A binder to GrlR, a negative regulator of type III secretion, here from Propionispora, faces a site of mixed chemistry. The surface is built mostly from loops, where leucine and phenylalanine side chains lie among asparagines, a lysine and exposed backbone groups. The problem is to cover the nonpolar parts while leaving the polar ones with suitable partners.

Target sequence: MSKSIWSFQFRTKNLSFGAGTAVLDGDQLIGGDASFYHVGKLSFENDAITGSVCVNKHGTGPSFFGAIHSYTLSLTGHRKEDQMTLSGYMVENPLLKITMELTKILDLE

Starting binder, a nanobody (VHH): EVQLVESGGGVVQPGGSLRLSCVASRIIGRIDLMAWYRQTPGNQRDWLATIDSKGDTAYADSVKGRFTVSRDNAKNTVYLQMNSLRPEDTALYYCRDLDYGYWGQGTLVTVSS

Predicted starting complex, target first:
């Protein structure tokens, strides 16, 4: 139904480690950067968000997390206007806290 | 400027043990989220274990039960105790500060008879 294009940035506590674009198509978030693509599902309850994002390597460059081909992020957060701020952790290494910040670029149809 | 220096690598027989150390120097605060990785020739670095400032740990399946990560906050030091070593554990071992992305220079572990 509704589709929109977003810019995104992944961050650890003190470092940005990935940035690119994604399409939000209903509850499905699909996007990527030069090294990884992601496919995720976001559930919206008013402004509250919960989500699961699977990230997969498609490039040959180095990964910030080492020799990892895929990982899963468990995220929660909120939306406000043209912004979504999601935070959570990598399921495979749950001590690693990650944020994903998204800013809407445009609405499609 | 934070510098991470690994030590304790060496040559050991299969079934043996080694303890690696990673000392953080040139740091004003204390280290928080730290990890151990290893690298074999021609491959990217593999994650092994993570430890946070509270001492909570996580391990890759390949080393769970054989390797133990620990820390001494007073010394800004993280340790990797490696037991029941196998030839496939031969690698260059790195510590890493996951909050800032710094790597150490690595310490070589060779497991051979």
């Amino acid at each position: 139904m509704s589709k929109s294009i977003w810019s995104f940035q992944f961050r650890t506590k003190n470092l940005s480690f990935g940035a690119g674009t994604a399409v939000l198509d209903g509850d499905q978030l699909i996007g990527g950067d030069a090294s990884f693509y992601h496919v995720g599902k976001l559930s919206f309850e008013n402004d509250a968000i919960t989500g699961s994002v699977c990230v997969n390597k498609h490039g040959t460059g180095p990964s910030f997390f080492g020799a990892i081909h895929s990982y899963t992020l468990s995220l929660t957060g909120h939306r406000k206007e043209d912004q979504m701020t999601l935070s959570g952790y990598m399921v495979e290494n749950p001590l690693l806290k990650i944020t994903m910040e998204l800013t809407k670029i445009l609405d499609l149809e | 400027e934070v510098q991470l220096v690994e030590s304790g690598g060496g040559v050991v027989q299969p079934g043996g043990s080694l303890r690696l150390s990673c000392v953080a120097s040139r740091i004003i605060g204390r280290i928080d989220l730290m990890a151990w990785y290893r690298q074999t020739p021609g491959n990217q670095r593999d994650w092994l274990a993570t430890i946070d400032s509270k001492g909570d740990t996580a391990y890759a399946d390949s080393v769970k039960g054989r390797f133990t990560v620990s820390r001494d906050n007073a010394k800004n030091t993280v340790y990797l105790q490696m037991n029941s070593l196998r030839p496939e554990d031969t690698a260059l071992y790195y510590c890493r500060d996951l909050d800032y992305g710094y790597w150490g220079q690595g310490t070589l572990v060779t497991v051979s008879s």

Residues are numbered sequentially along each chain, not by an antibody numbering scheme. All structures and binding outcomes described here come from computational prediction, and none is measured. Each candidate changes the binder and is compared with the best design so far.

## Candidate 1: D52A

Predicted affinity decreases with D52A. Asp52, in the binder's CDR2, only grazes target Leu95, yet with alanine there the complex cannot be modelled reliably. So marginal a contact does not explain the loss. The aspartate may help to shape its own loop, and it is retained.

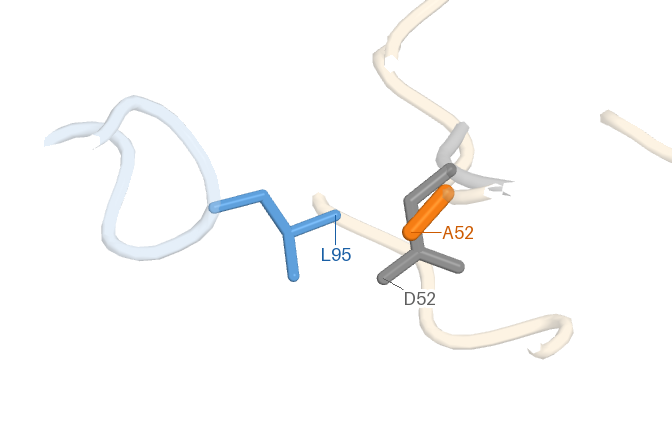
D52A is shown near target Leu95, with the old side chain in gray, the new one in orange and target residues in blue. Only one of the repeated predictions is pictured each time, with dashes for its possible hydrogen bonds; the text counts only contacts that most of the models share.

## Candidate 2: D99A/Y100S

D99A/Y100S scores far below the starting design. In the binder's CDR3, Asp99 lies against target Lys13 and Tyr100 against target Asn14. Shortening both removes a negative charge beside the lysine and most of the surface covering the asparagine, and no dependable binding mode emerges. The effects of the two changes cannot be separated.

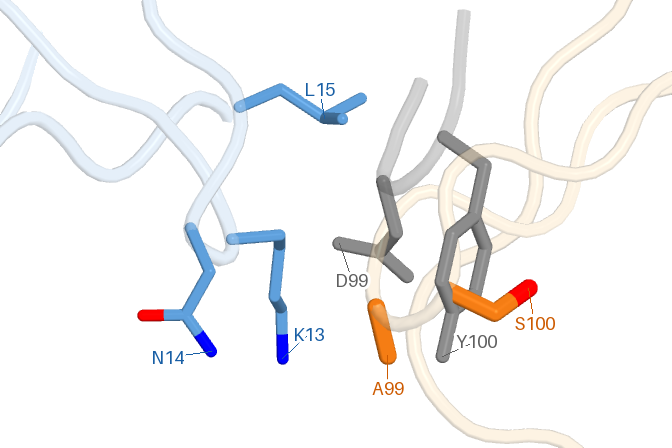
D99A/Y100S is shown with target Lys13, Asn14 and Leu15.

## Candidate 3: Y100I

Y100I is predicted to be deleterious. The binder's tyrosine rests against target Asn14, whereas isoleucine gives up that contact and merely brushes target Leu15. A branched hydrocarbon seems a poor partner for the asparagine amide, and the starting design remains the reference.

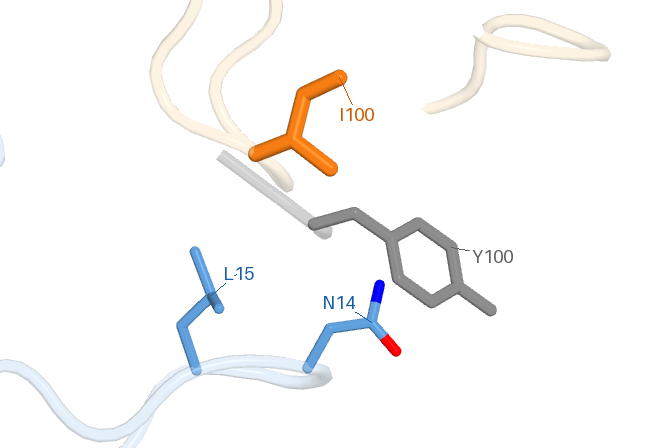
Y100I is shown beside target Asn14 and Leu15.

## Candidate 4: Y100D

With Y100D, predicted affinity increases. Where the binder's tyrosine simply lay against target Asn14, aspartate forms a hydrogen bond to it, and the neighbouring binder Asp99 gains a salt bridge to target Lys13. A short carboxylate can accept a hydrogen bond from an amide and complements a nearby positive charge, which probably accounts for the gain. This becomes the best design so far.

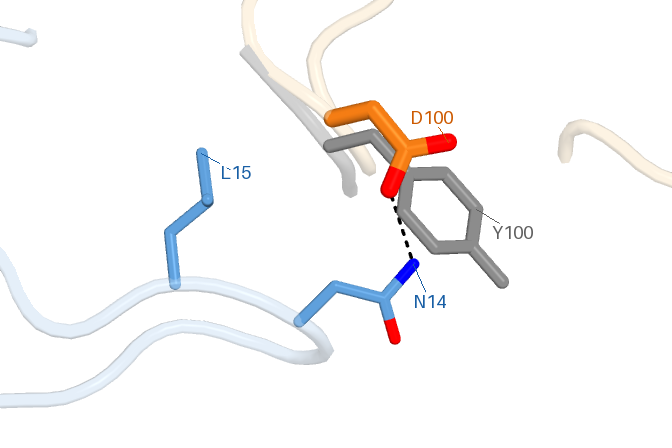
Y100D is shown beside target Asn14 and Leu15.

## Candidate 5: L33Y

L33Y causes a large decrease in predicted affinity. Leu33, in the binder's CDR1, contacts target Leu95 and Leu96, but tyrosine keeps only Leu96. Gains elsewhere do not compensate: binder Asp32 forms a salt bridge with target Lys13, and binder Trp47 reaches target Ile68. The ring may be too bulky to sit well against the leucine pair.

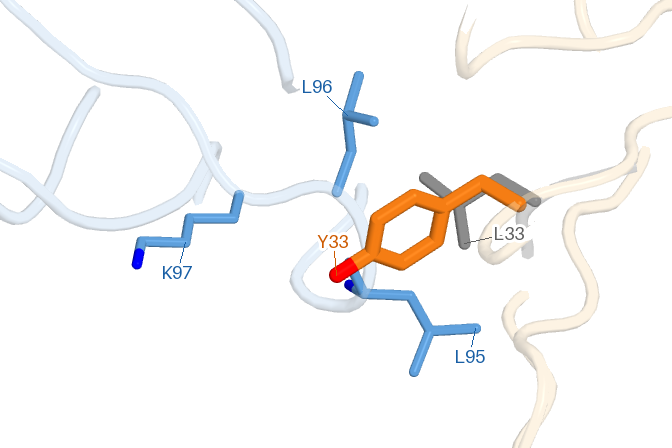
L33Y is shown with target Leu95, Leu96 and Lys97.

## Candidate 6: D56Y

D56Y scores below the best design so far. At this CDR2 position, aspartate and tyrosine alike make only glancing contact with target Leu95, so the larger side chain adds little. Meanwhile binder Arg96 loses its packing against target Phe64, which suggests a small shift in how the binder sits.

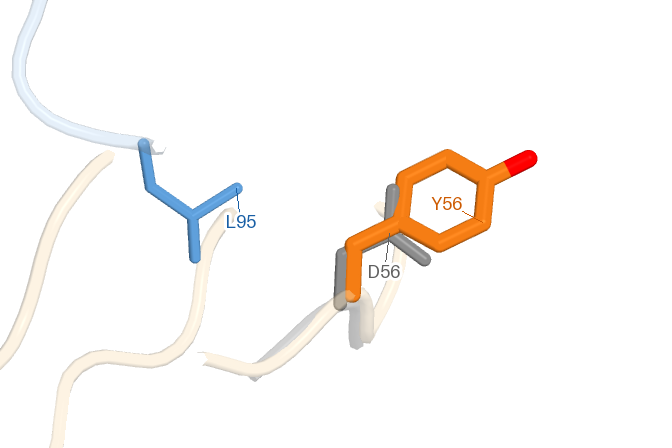
D56Y is shown near target Leu95.

## Candidate 7: L33V/L98I

The pair L33V/L98I is predicted to be beneficial. Binder Val33 touches target Leu95 and Leu96 more lightly than leucine did. In CDR3, Leu98 only skimmed target Thr12, whereas Ile98 settles against target Leu96, a good match of aliphatic surfaces. Binder Tyr37 gains a hydrogen bond to the backbone of target Phe65, and binder Asp99 trades its Lys13 salt bridge for a backbone hydrogen bond to target Thr12.

The smaller residue at 33 may make room for the isoleucine, although neither change is tested alone. Both are carried forward.

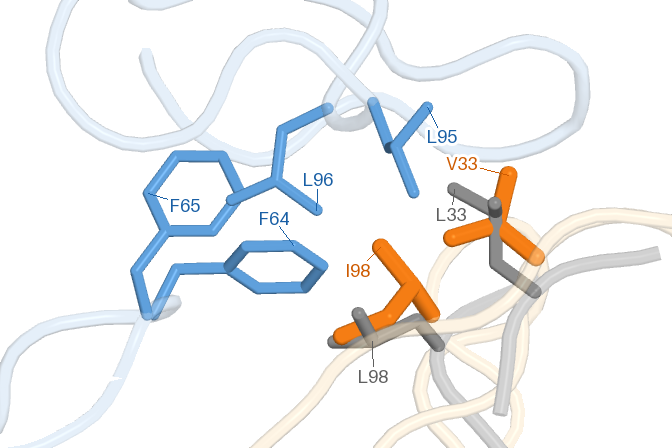
L33V/L98I is shown with target Phe64, Phe65, Leu95 and Leu96.

## Candidate 8: R30S/D56N/A58Y

R30S/D56N/A58Y scores above the best design so far. Binder position 30, in CDR1, has no persistent target contact as either arginine or serine. In CDR2, Asn56 lies firmly against target Leu95, which the aspartate only grazed, and Tyr58 extends alanine's contact with Leu95 across target Asn93 and Pro94.

A neutral amide is easier to place beside a leucine than a charge is, and aromatic rings stack well on proline. Either could contribute, but the gain belongs to the set, and all three changes are kept.

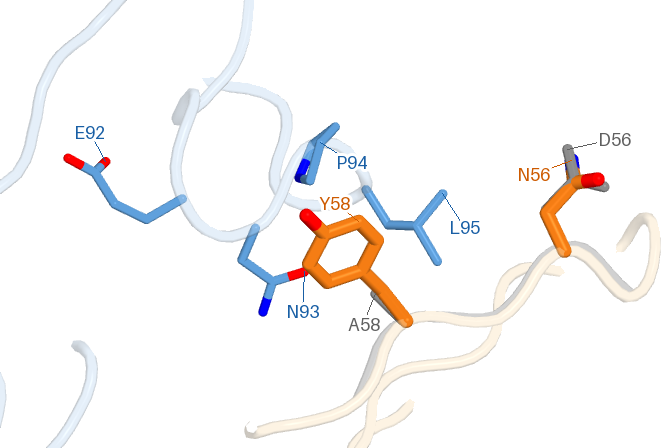
D56N and A58Y are shown with target Glu92, Asn93, Pro94 and Leu95.

## Candidate 9: V33T/T50S/D100T

Predicted affinity falls sharply with V33T/T50S/D100T. In the binder, Thr33 adds a hydrogen bond to the backbone of target Leu95, and Ser50 in CDR2 preserves threonine's hydrogen bond to target Asn93 and its contact with Leu95. Thr100, however, loses the hydrogen bond to target Asn14 and only brushes Asn14 and Leu15, while binder Asn56 slips off Leu95. These losses plausibly outweigh the new bond.

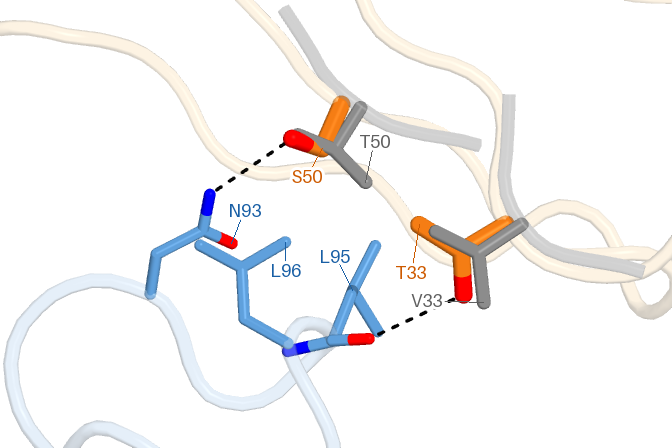
V33T and T50S are shown with target Asn93, Leu95 and Leu96.

## Candidate 10: I98K

I98K alone is predicted to be strongly deleterious. Binder Ile98 lies against target Leu96, and with lysine in its place the binder has no reliably predicted position. The likely cause is that a flexible, charged side chain replaces a nonpolar contact, perhaps with added repulsion from target Lys13.

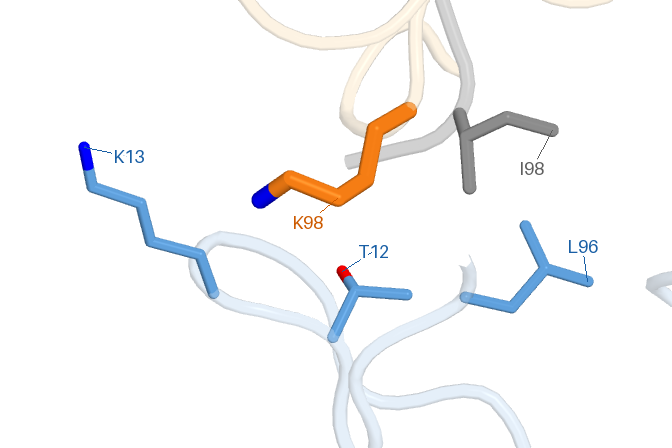
I98K is overlaid on the earlier design's pose, with target Thr12, Lys13 and Leu96.

## Candidate 11: Y58A/D100G/G101D

Y58A/D100G/G101D scores far below the best design so far. Binder Ala58 keeps target Leu95 but uncovers Asn93 and Pro94, and Gly100 loses the hydrogen bond to target Asn14. In CDR3, Asp101 meets target Phe64, which glycine scarcely reached, while binder Arg96 loses its packing there and Asn56 leaves Leu95. Moving the carboxylate along by one residue does not appear to replace its role, though the loss of the tyrosine confounds the comparison.

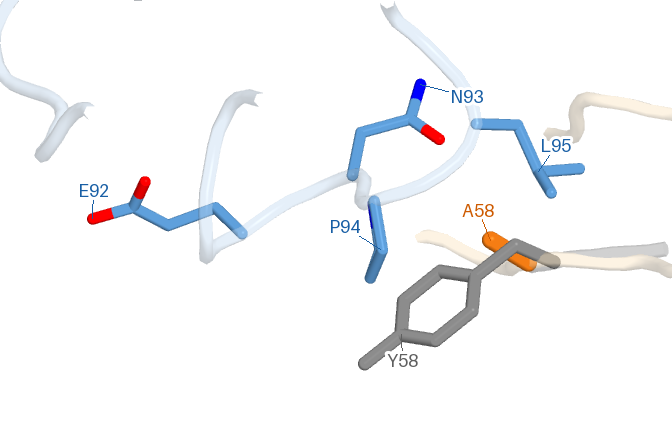
Y58A is shown with target Glu92, Asn93, Pro94 and Leu95.

## Candidate 12: Y58R/D99R/D100S

A large drop in predicted affinity follows Y58R/D99R/D100S. The binder gives up the ring covering target Asn93, Pro94 and Leu95, along with the carboxylates facing target Lys13 and Asn14. The resulting complex is too uncertain for new contacts to be assigned. Arginine at 99 may repel the lysine, but any of the changes could be responsible.

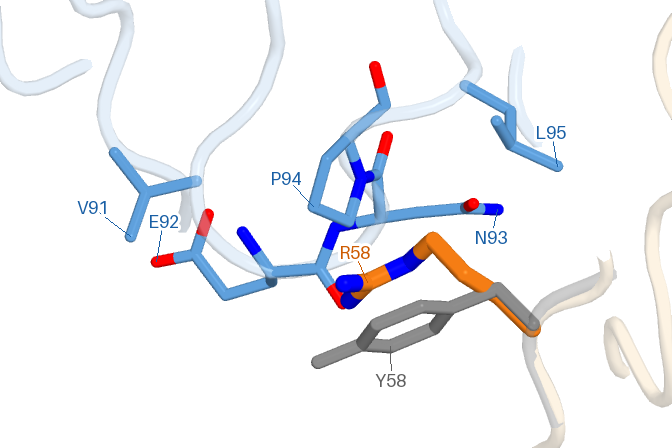
Y58R is overlaid on the earlier design's pose, with target Val91, Glu92, Asn93, Pro94 and Leu95.

## Candidate 13: T50L/N56H/D99V

T50L/N56H/D99V is predicted to be highly deleterious, and it yields no trustworthy arrangement of the two chains. Leucine lacks the hydroxyl with which binder Thr50 bonds to target Asn93, histidine puts a ring where binder Asn56 met target Leu95, and valine removes the charge beside target Lys13. Lost polar complementarity is a reasonable explanation, though no single change is isolated.

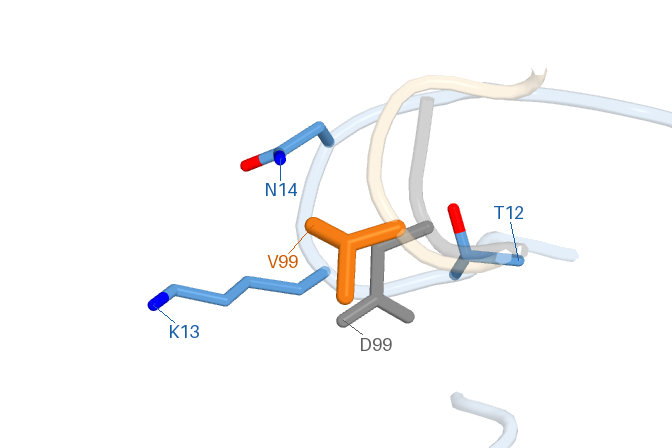
D99V is overlaid on the earlier design's pose, with target Thr12, Lys13 and Asn14.

## Candidate 14: I51V/N56V/D99Q

For I51V/N56V/D99Q, predicted affinity decreases greatly. In the binder's CDR2, Val51 grazes target Leu95 as isoleucine did, Val56 maintains contact with it, and Asp52 moves against it. Binder Gln99 keeps the backbone hydrogen bond to target Thr12 and bonds to the Lys13 backbone in place of aspartate's packing, while binder Tyr58 loses target Asn93. These modest shifts hardly explain so large a decline, though the missing charge at 99 may matter.

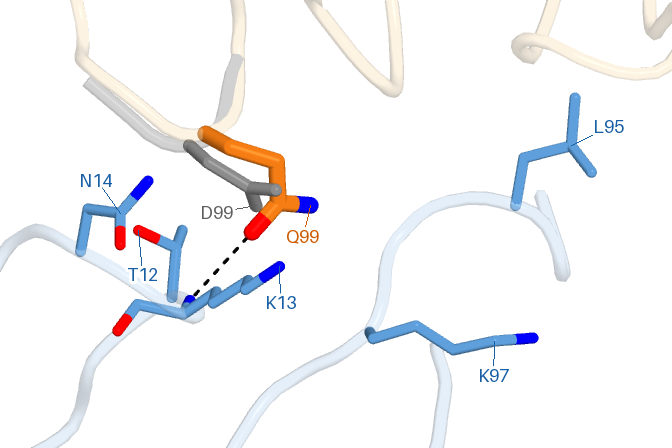
D99Q is shown with target Thr12, Lys13, Asn14, Leu95 and Lys97.

## Candidate 15: D100L

D100L scores below the best design so far. Binder Leu100 still rests against target Asn14 but cannot form the aspartate's hydrogen bond. Because the two side chains have similar shapes and nothing else is changed, the result suggests that the carboxylate's polarity or charge matters more here than filling space.

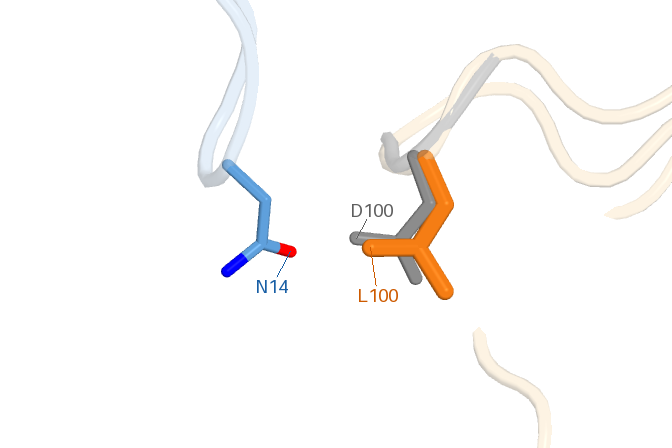
D100L is shown beside target Asn14.

## Candidate 16: T50I/Y58L/D99Y

Predicted affinity is much lower with T50I/Y58L/D99Y. Binder Ile50 touches target Leu95 and Leu96 but forfeits the hydrogen bond to Asn93, while Leu58 covers the same residues as tyrosine. Binder Tyr99 keeps the backbone bond to target Thr12, spreads over Thr12, Lys13 and Lys97, and bonds to the Lys97 backbone. Binder Asp32 gains a salt bridge to Lys13, and binder Gln44 leaves target Ala67. The added contacts apparently fail to offset the lost hydroxyl at 50 and charge at 99.

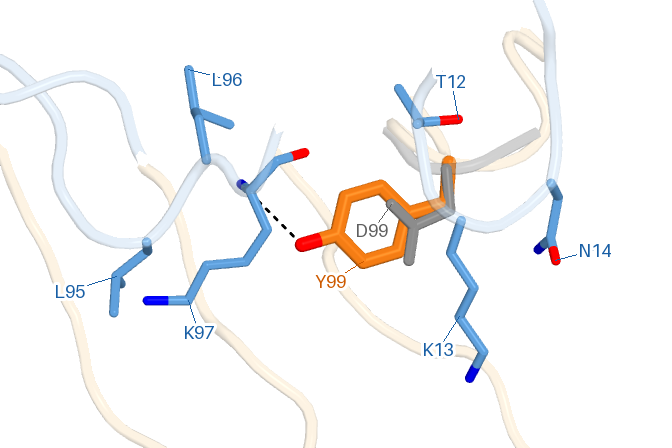
D99Y is shown with target Thr12, Lys13, Asn14, Leu95, Leu96 and Lys97.

## Candidate 17: T50Y/D100E/G101E

T50Y/D100E/G101E is predicted to be severely deleterious. Binder Tyr50 lies against target Asn93 and Leu96, without threonine's hydrogen bond or its Leu95 contact. Binder Glu100 loses target Asn14 and only skims Leu15, which Glu101 now contacts more fully.

The surrounding interface also rearranges. Binder Trp47 moves from target Asn93 to Ile68, Tyr58 gains packing and a hydrogen bond to the backbone of target Glu92, and Gln44 and Asn56 lose target Ala67 and Leu95, respectively. The bulky ring may displace its neighbours, and glutamate may be too long to mimic aspartate.

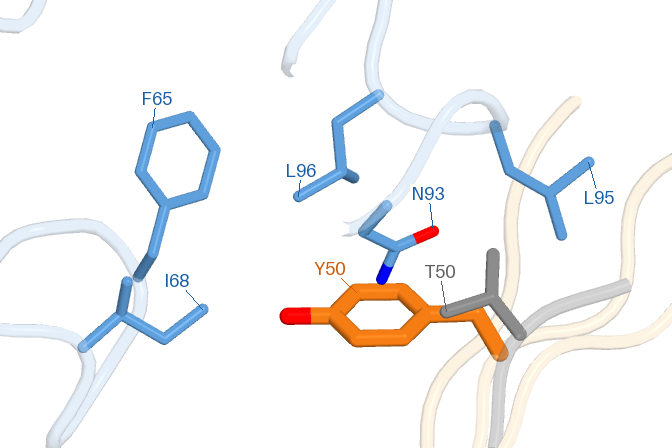
T50Y is shown with target Phe65, Ile68, Asn93, Leu95 and Leu96.

## What the predictions favor

The best design overall is candidate 8, which carries R30S/L33V/D56N/A58Y/L98I/Y100D. It scores far above the starting design, and its interface is predicted with confidence.

Final sequence: EVQLVESGGGVVQPGGSLRLSCVASRIIGSIDVMAWYRQTPGNQRDWLATIDSKGNTYYADSVKGRFTVSRDNAKNTVYLQMNSLRPEDTALYYCRDIDDGYWGQGTLVTVSS

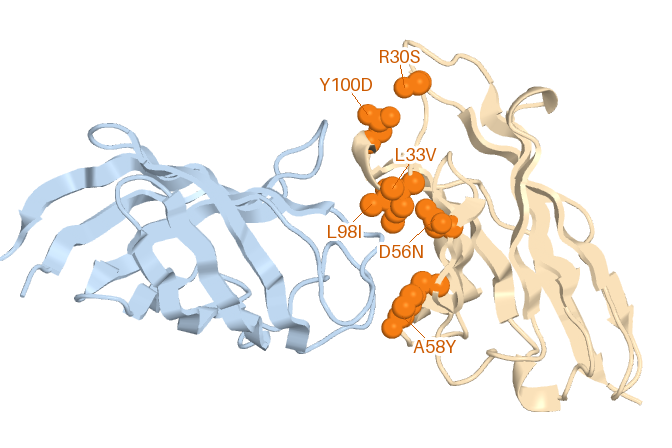
The final complex is shown with the target in pale blue, the binder in pale orange and side chains that differ from the start as orange spheres.

Around target Asn93 to Leu96, the predictions favor closely fitted side chains. The binder uses isoleucine at 98 against Leu96, a compact aliphatic residue at 33, a neutral asparagine at 56, tyrosine at 58 across Asn93, Pro94 and Leu95, and threonine at 50 to bond with Asn93. These preferences rest largely on combined changes.

At target Thr12 to Asn14, short acidic side chains are favored. Binder Asp100 bonds to Asn14 and outscores tyrosine and leucine in direct comparisons. Every candidate replacing Asp99, beside Lys13, scores far lower, although each also carries other changes.

The rest of the interface comes from binder residues that are never varied. Tyr37, Arg45 and Arg96 bond to the backbone of target Phe65, Ala67 and Phe64, respectively, while Gln44 contacts Ala67 and Trp47 contacts Asn93.

The predictions disfavor tyrosine at binder positions 33 and 56, lysine at 98, aliphatic side chains at 100 and alanine in place of Asp52. Extra contacts also appear to be a poor trade when they cost the hydrogen bonds to target Asn14 or Asn93.